# Reading an antibody interface on an Opitutae nucleotidyltransferase

Our target was a nucleotidyltransferase from Opitutae, possibly a single domain of the full protein. Its site combined an N-terminal stretch, a helix bearing E7, Q8, E11 and R15, a hydrophobic patch around I28 and V39, and a C-terminal strand running through I96.

The target sequence: MLPPLTEQQIESACREFSVRQLYAFGSIATGKATPQSDVDLLVEFERDGFEGAFEQFMGFKERMEIILNRPVDLVTAKRFRNPYFQQAVEEEKKLIYAA

The starting antibody Fv: VH: EVQLQESGPSLVKPSQTLSLTCSVTGDTKLVYLLSWIRKFPGNKLEYMGYIGLFDDTYYHPSLKSRISITRDTSKNQHYLQLSSVTTEDTATYYCANPYGPYWGEGTLVTVSA VL: DIVLTQSPATLSVTPGDSVSLSCRASQSIDDSLHWYQQKSHESPRLLIKYTSTLLSGIPSRFSGSGSGTDFTLSINSVETEDFGMYFCQQRYDDPTTFGGGTKLEIK

The two are predicted to dock like this:
Amino acid sequence: MLPPLTEQQIESACREFSVRQLYAFGSIATGKATPQSDVDLLVEFERDGFEGAFEQFMGFKERMEIILNRPVDLVTAKRFRNPYFQQAVEEEKKLIYAA
Amino acid sequence: EVQLQESGPSLVKPSQTLSLTCSVTGDTKLVYLLSWIRKFPGNKLEYMGYIGLFDDTYYHPSLKSRISITRDTSKNQHYLQLSSVTTEDTATYYCANPYGPYWGEGTLVTVSA
Amino acid sequence: DIVLTQSPATLSVTPGDSVSLSCRASQSIDDSLHWYQQKSHESPRLLIKYTSTLLSGIPSRFSGSGSGTDFTLSINSVETEDFGMYFCQQRYDDPTTFGGGTKLEIK
Repeated sequence: MLPPLTEQQIESACREFSVRQLYAFGSIATGKATPQSDVDLLVEFERDGFEGAFEQFMGFKERMEIILNRPVDLVTAKRFRNPYFQQAVEEEKKLIYAA
Repeated sequence: EVQLQESGPSLVKPSQTLSLTCSVTGDTKLVYLLSWIRKFPGNKLEYMGYIGLFDDTYYHPSLKSRISITRDTSKNQHYLQLSSVTTEDTATYYCANPYGPYWGEGTLVTVSA
Repeated sequence: DIVLTQSPATLSVTPGDSVSLSCRASQSIDDSLHWYQQKSHESPRLLIKYTSTLLSGIPSRFSGSGSGTDFTLSINSVETEDFGMYFCQQRYDDPTTFGGGTKLEIK
């Protein structure tokens, strides 16, 4: 049996945690990542504002750190406080999963 | 809003290397991870491989000695090379994202003496 | 490799008929079975993922069902634009594989 692909592991995690869309941004998305780079991910969940949303967020972050074997900086669009940072992310982001 | 387009030669001689380019245009943020699939005469589809987040690759075991998938993020282009082709490699070649909503138009490559 | 067997190979129908297309897997693939449509001179289009989840923009006359090894794509009241090839795909285990296809053609 071949080991599962990272692609399949990402899909499985996104389904388990009800992810609607997942994007990479930062050094991964611009092609400037090194083996030591953190992985910047922007997540949109299918549901928000519910009880257990923090556990959903932290659980997904931890799962992605296991899958990618790197630290993950996980953000949601609703948590942007700086509109210029939000715009920069929107311009450089790359889709890695869609439900 | 997203377009994937394969380009390269339509005729390749046996023993040569088949080289294809997949160009992503439009909303390029929607397609970053990419797979290559081919369709043989007789409608058989074969998943050839993909390139992942860190330029890691997965290749179909039957092809792994002959295949190379690479990308150039600055050009929004992905590349397929298949060496030592035979007439059995005649197929329509597609690039597609791993989730399937975005596929290229496909390009027919004929391997013939 | 997981083999997907589609039947029938060809299905001839009149617009307005309802049809079912079968895909059988050589081992359990849970619900990781996906359906594509490919019309003449076009690329494949994903219709349904994970057995029964319709992609946005796909008409509701398409539906999917099954689990484990036996899966079905149903088209309620076939329209003229539905004629073409239909493929199933599993993404349960590597390598990812496709079925041989069912051709839906006008009678």

Residues were numbered sequentially along each chain, not by an antibody scheme. Every structure and outcome here was computed, and none was confirmed by experiment. Each mutant was compared with the parent, meaning the best design up to that point.

## 1. Light S32Y, Y50H and D93T

We began with light S32Y, Y50H and D93T, one swap in each light CDR, and predicted affinity rose. Light S32 had made no steady contact, whereas tyrosine lay against target R15. Light H50 kept the old hydrogen bond to target E11 and the contact with R15, adding packing against E11. Light T93 only grazed the target, and heavy Y99 lost a hydrogen bond to target Y97's backbone. Better coverage of the helix may explain the gain, though no swap was isolated. All three were carried forward.

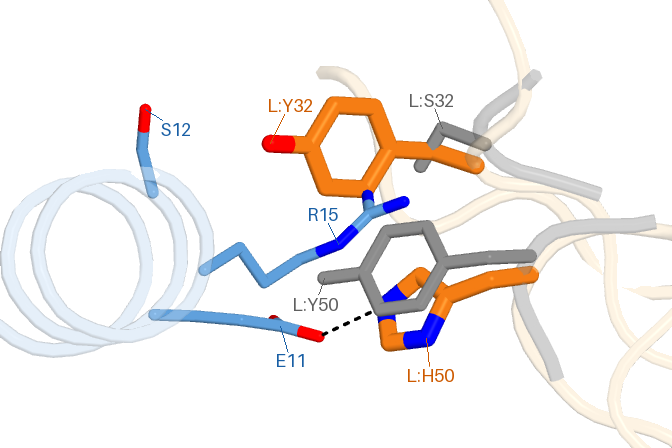
Light Y50H and S32Y beside target E11, S12 and R15, with old side chains gray, new ones orange and target residues blue. Only one of the repeated predictions is pictured each time, with dashes for its possible hydrogen bonds; the description keeps to bonds found in a majority of the models.

## 2. Light H50Q and D94G

Light H50Q in CDR-L2, paired with D94G in CDR-L3, was strongly disfavored by the calculation. In the parent, light H50 had engaged target E11 and R15, while light D94 had touched target L5 and hydrogen-bonded to Q8. The mutant could not be placed reliably, so this pair alone could not tell us which loss mattered.

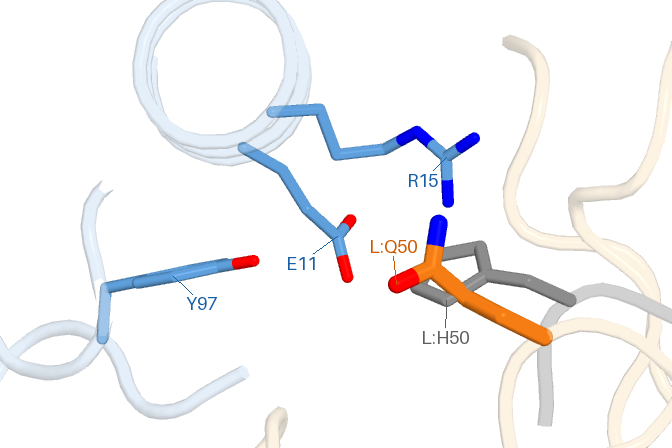
Light H50Q with target E11, R15 and Y97.

## 3. Heavy Y50N, light Y32F and D94E

Heavy Y50N with light Y32F and D94E was inferior by the score. Heavy Y50, in CDR-H2, had rested on target L5 and E7, but the smaller asparagine scarcely reached E7. Light F32 left target R15 for P3 and Q8, and light E94 kept target L5 without the hydrogen bond to Q8. Heavy Y58 also lost target L5. Any of these changes could have contributed, and the parent stayed.

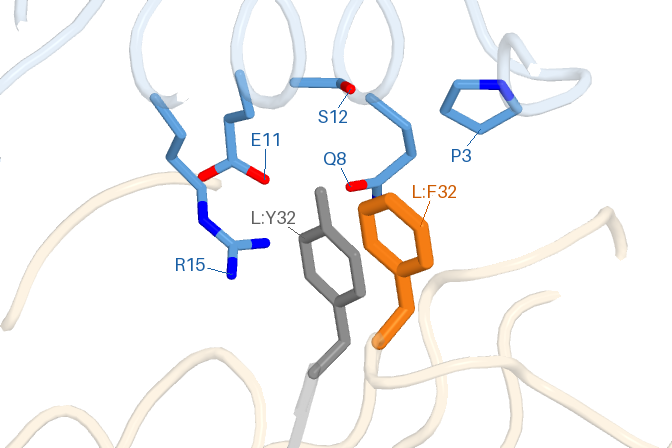
Light Y32F amid target P3, Q8, E11, S12 and R15.

## 4. Heavy L33I

On its own, heavy L33I in CDR-H1 was predicted to be neutral. Both side chains packed against target I96, which apparently accepted either branching pattern in a greasy partner of this size. We kept the leucine.

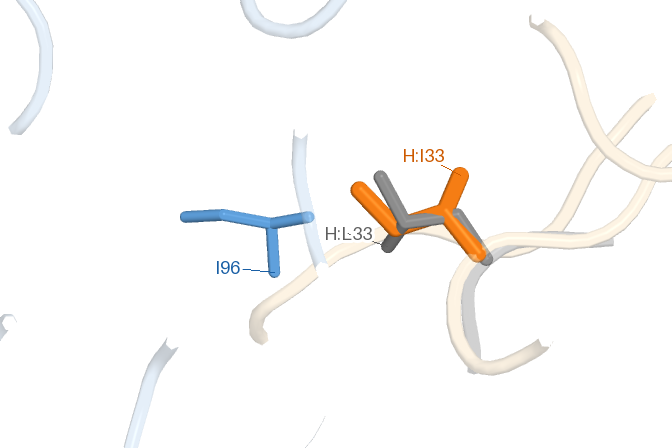
Heavy L33I next to target I96.

## 5. Heavy P98I and light H50Y

Combining heavy P98I in CDR-H3 with light H50Y left predicted affinity about level. Isoleucine met target E7 as proline had, and tyrosine reproduced histidine's contacts with target E11 and R15. Around target E7, heavy Y50 and L53 gained hydrogen bonds, but light R91 lost a salt bridge and acidic heavy D56 came close. These shifts may have cancelled, and neither swap was kept.

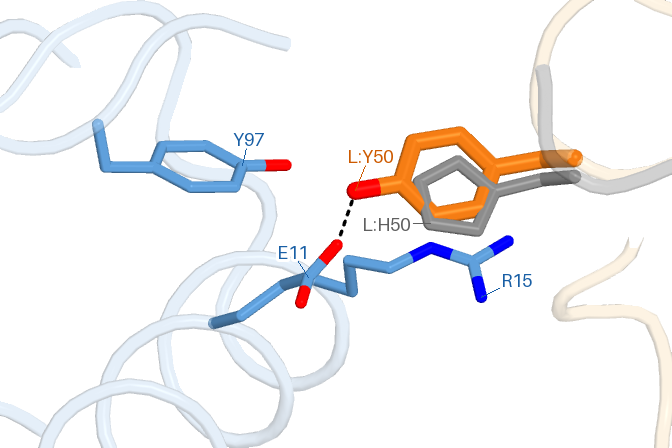
Light H50Y with target E11, R15 and Y97.

## 6. Heavy Y32L and L33Y

Next came heavy Y32L and L33Y, neighbors in CDR-H1, and predicted affinity fell sharply. Heavy Y32 had hydrogen-bonded to target I28's backbone and leaned on K94, while heavy L33 had covered target I96. No dependable pose emerged. Leucine could not supply that side-chain bond, and tyrosine may have been too bulky beside target I96, but the effects were not separated.

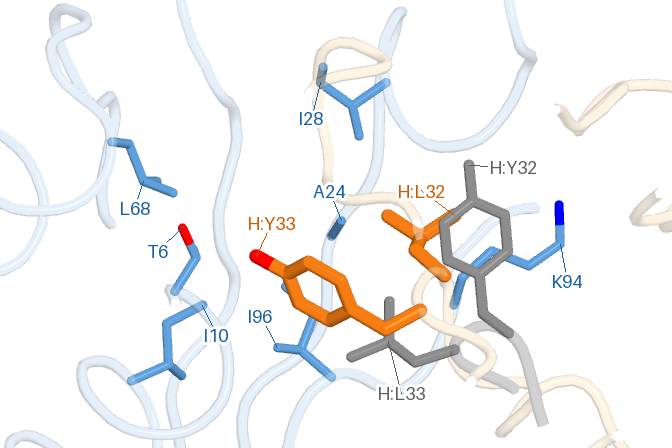
Heavy Y32L and L33Y among target residues including I28, K94 and I96.

## 7. Heavy L34F, light Y32S and H50Y

Heavy L34F, together with the light reversions Y32S and H50Y, was computed to be unfavorable. Heavy position 34, in CDR-H1, made no steady target contact either way. Light Y50 still hydrogen-bonded to target E11, though without packing on it, and light S32 gave up target R15. Since light H50Y had been tolerated in mutant 5, losing the light Y32 ring was a plausible cause, although heavy F34 could have acted indirectly.

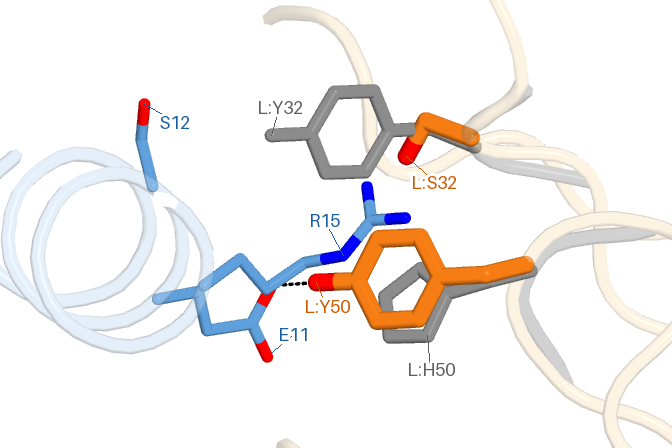
Light H50Y and Y32S near target E11, S12 and R15.

## 8. Heavy F54Y

The single swap heavy F54Y, in CDR-H2, was predicted to be severely deleterious. Phenylalanine had nestled among target I28, V39, L68 and R70, and with tyrosine the model found no convincing complex. The only difference was a hydroxyl, so this largely hydrophobic pocket probably lacked either room or a polar partner for it.

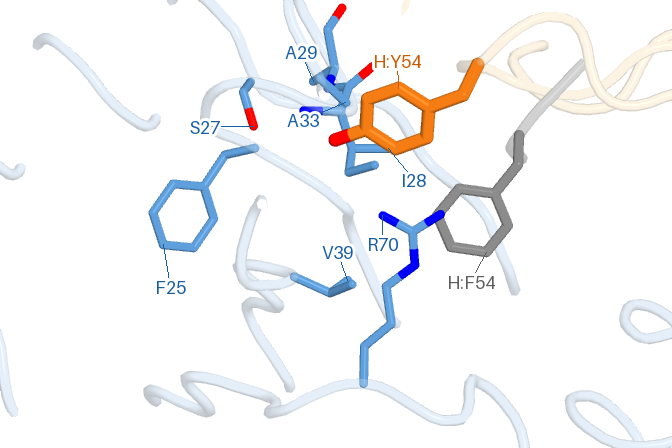
Heavy F54Y laid onto the parent's pose, with target residues including I28, V39 and R70.

## 9. Light H50E

With light H50E alone, the mutant was far inferior by the score. Histidine had hydrogen-bonded to target E11 and packed against E11 and R15, whereas glutamate yielded no trustworthy pose. Repulsion from target E11 was a natural suspect, yet uncharged glutamine had also fared badly in mutant 2. The tolerated residues, histidine and tyrosine, both offered a ring that could donate a hydrogen bond.

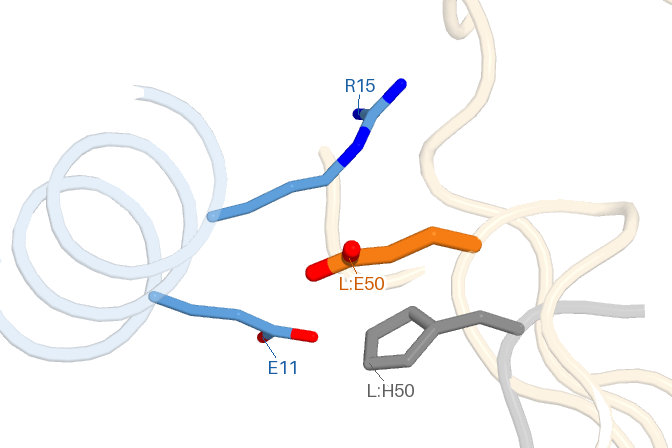
Light H50E beside target E11 and R15.

## 10. Heavy Y99F

The calculation was indifferent to heavy Y99F in CDR-H3. Phenylalanine retained the packing on target E11, I96 and Y97 and added E7, but lost the hydrogen bond to I96's backbone. Light Y32 also gained contact with target E11. The ring therefore seemed more important than its hydroxyl, and the parent was unchanged.

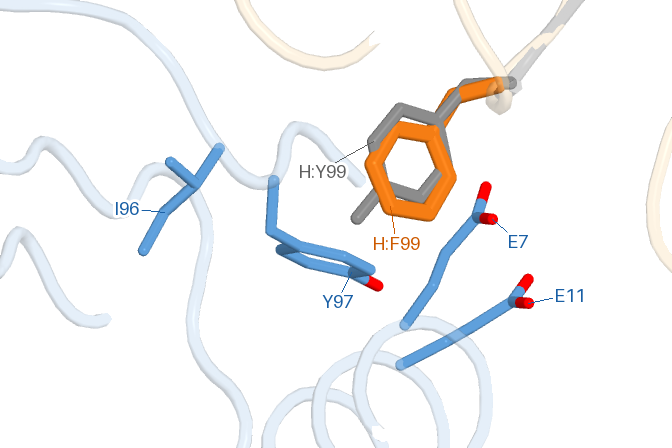
Heavy Y99F with target E7, E11, I96 and Y97.

## 11. Light D94G

Tried by itself, light D94G was favored by the calculation and gave us a new parent. Aspartate had touched target L5 and hydrogen-bonded to Q8, while glycine used its backbone to bond with Q8 and with the backbone of target P3. Light T93 gained a bond to target L2's backbone, and light Y32 added a bond to target R15 and packing on E11, though light R91 lost its salt bridge to target E7.

Removing the side chain probably let CDR-L3 settle against the target's N-terminus. This result also pointed to light H50Q as the liability in mutant 2.

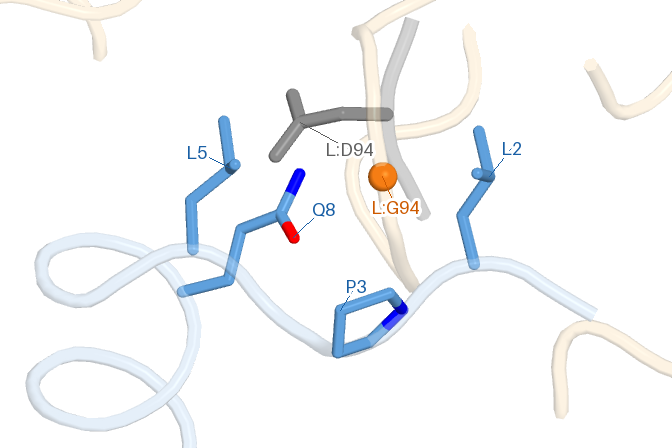
Light D94G beside target L2, P3, L5 and Q8.

## 12. Heavy Y99W and light R91K

For heavy Y99W with light R91K, predicted affinity hardly moved. Tryptophan kept tyrosine's packing on target E11, I96 and Y97 and extended to E7 and I10. In CDR-L3, lysine lost arginine's salt bridge to target E11 and merely brushed Q8 and E11. Extra packing may have offset the lost charge pair. Neither swap was adopted.

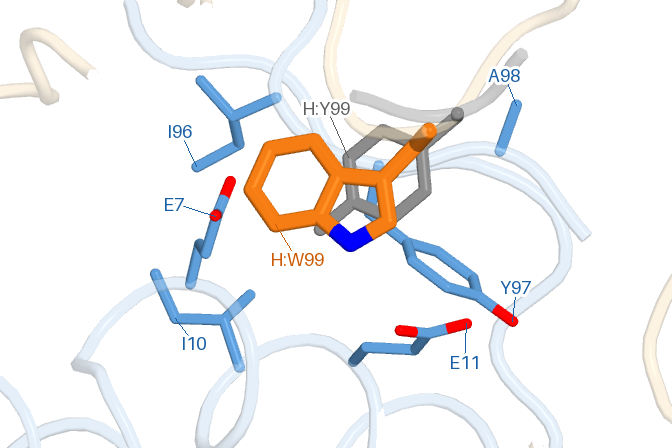
Heavy Y99W with target E7, I10, E11, I96, Y97 and A98.

## 13. Heavy L33Y and light G94R

Heavy L33Y plus light G94R was computed to be highly unfavorable. Heavy L33 had covered target I96, and light G94 had made backbone bonds to target P3 and Q8, but the mutant's placement was too uncertain to read contacts from. Both swaps added bulk at close approaches, so either might have caused crowding. Heavy L33Y had also appeared in mutant 6, again with a companion swap.

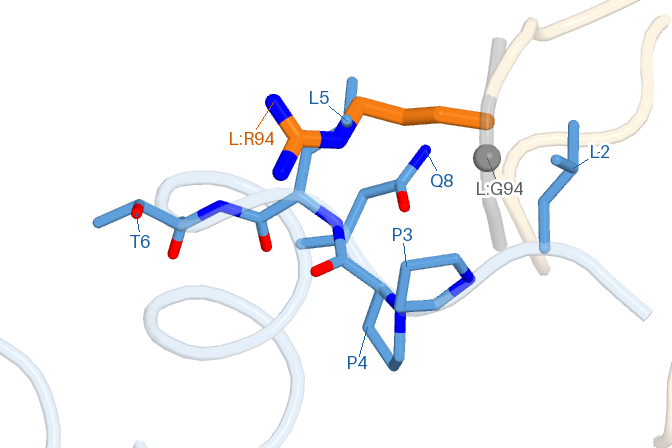
Light G94R laid onto the parent's pose, with target L2 through T6 and Q8.

## 14. Heavy D56L and light Y92F

The mutant carrying heavy D56L and light Y92F was superior by the score, and both swaps entered the parent. Heavy D56, in CDR-H2, had sat near the like charge of target E7, whereas leucine made no steady contact. Light position 92, in CDR-L3, remained marginal, skimming target Q8 and now P4, and heavy F54 lost target L68. Relief of repulsion was a reasonable explanation, but neither swap was tested alone.

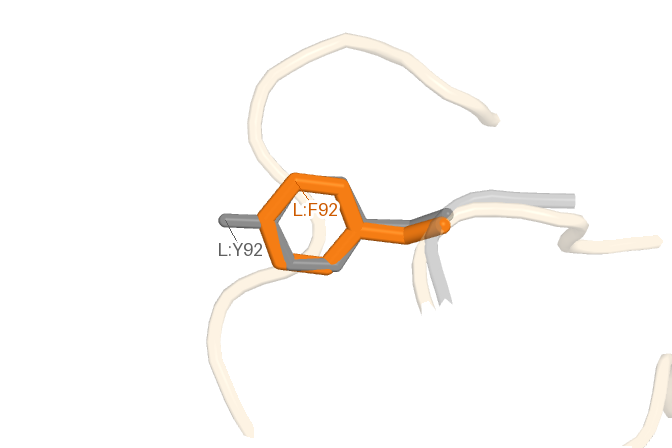
Light Y92F, with no target residue close enough to be drawn.

## 15. Heavy Y32R and F54Y

When heavy Y32R accompanied heavy F54Y, predicted affinity fell steeply. The parent's heavy Y32 had engaged target I28 and K94, and its heavy F54 had packed against target I28, V39 and R70. The mutant had no credible pose. Heavy F54Y had done this alone in mutant 8, so we learned little about the arginine.

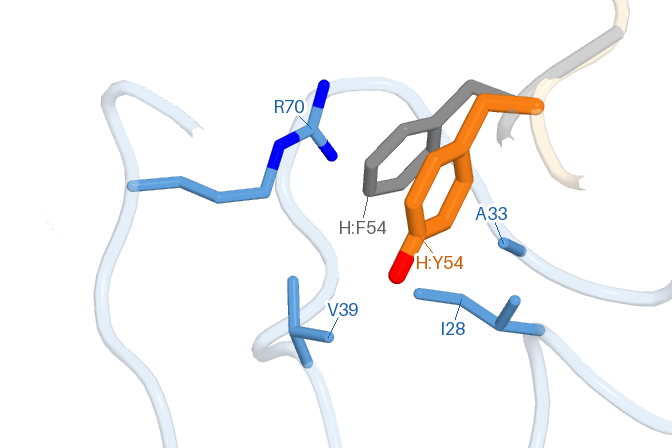
Heavy F54Y laid onto the parent's pose, with target I28, A33, V39 and R70.

## 16. Heavy L30N and P98V

Heavy L30N with heavy P98V was predicted to be neutral. In CDR-H1, asparagine packed against target L95, which leucine had only grazed. In CDR-H3, valine just reached target E7, where proline had lacked a steady contact. These small additions apparently counted for little, and the parent stood.

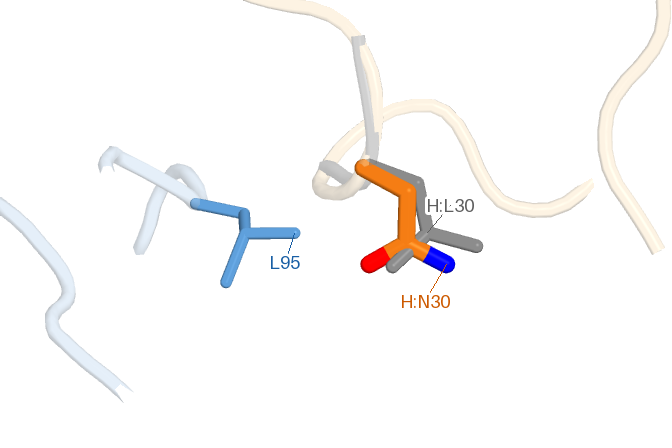
Heavy L30N next to target L95.

## What this target wanted

The best design was mutant 14, carrying heavy D56L and light S32Y, Y50H, Y92F, D93T and D94G. It was far superior to the start by the score, and its interface was predicted with confidence.

The final sequence: VH: EVQLQESGPSLVKPSQTLSLTCSVTGDTKLVYLLSWIRKFPGNKLEYMGYIGLFDLTYYHPSLKSRISITRDTSKNQHYLQLSSVTTEDTATYYCANPYGPYWGEGTLVTVSA VL: DIVLTQSPATLSVTPGDSVSLSCRASQSIDDYLHWYQQKSHESPRLLIKHTSTLLSGIPSRFSGSGSGTDFTLSINSVETEDFGMYFCQQRFTGPTTFGGGTKLEIK

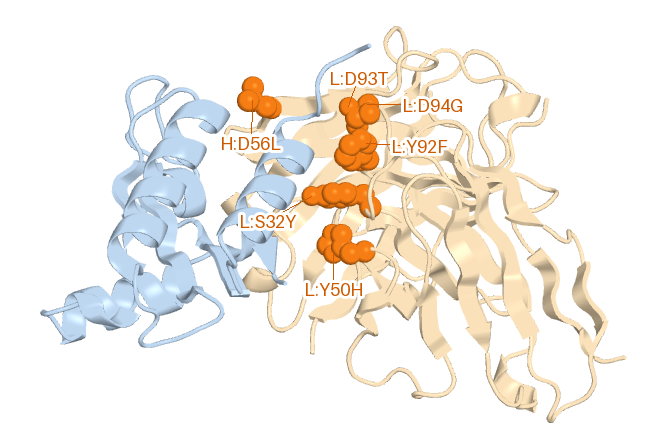
The final complex, with the target pale blue, the binder pale orange and side chains differing from the start as orange spheres.

On the heavy side, the predictions favored phenylalanine at 54 against target I28 and V39, leucine or isoleucine at 33 against target I96, and an aromatic ring at 99 over target E11 and Y97. Heavy Y32 and Y50 bonded to target I28 and E7, respectively, and heavy K29 paired backbones with target L95, though none was tested alone.

On the light side, they favored histidine or tyrosine at 50 for target E11, tyrosine at 32 against target R15, and glycine at 94 for a backbone bond to target Q8. Light D31 and R91 supplied salt bridges to target R15 and E11, respectively.

The calculations argued most clearly against a hydroxyl on heavy F54 and against glutamate or glutamine at light 50. More tentatively, from combined swaps, they disfavored bulk at heavy 33 or light 94 and an acid at heavy 56, close to target E7.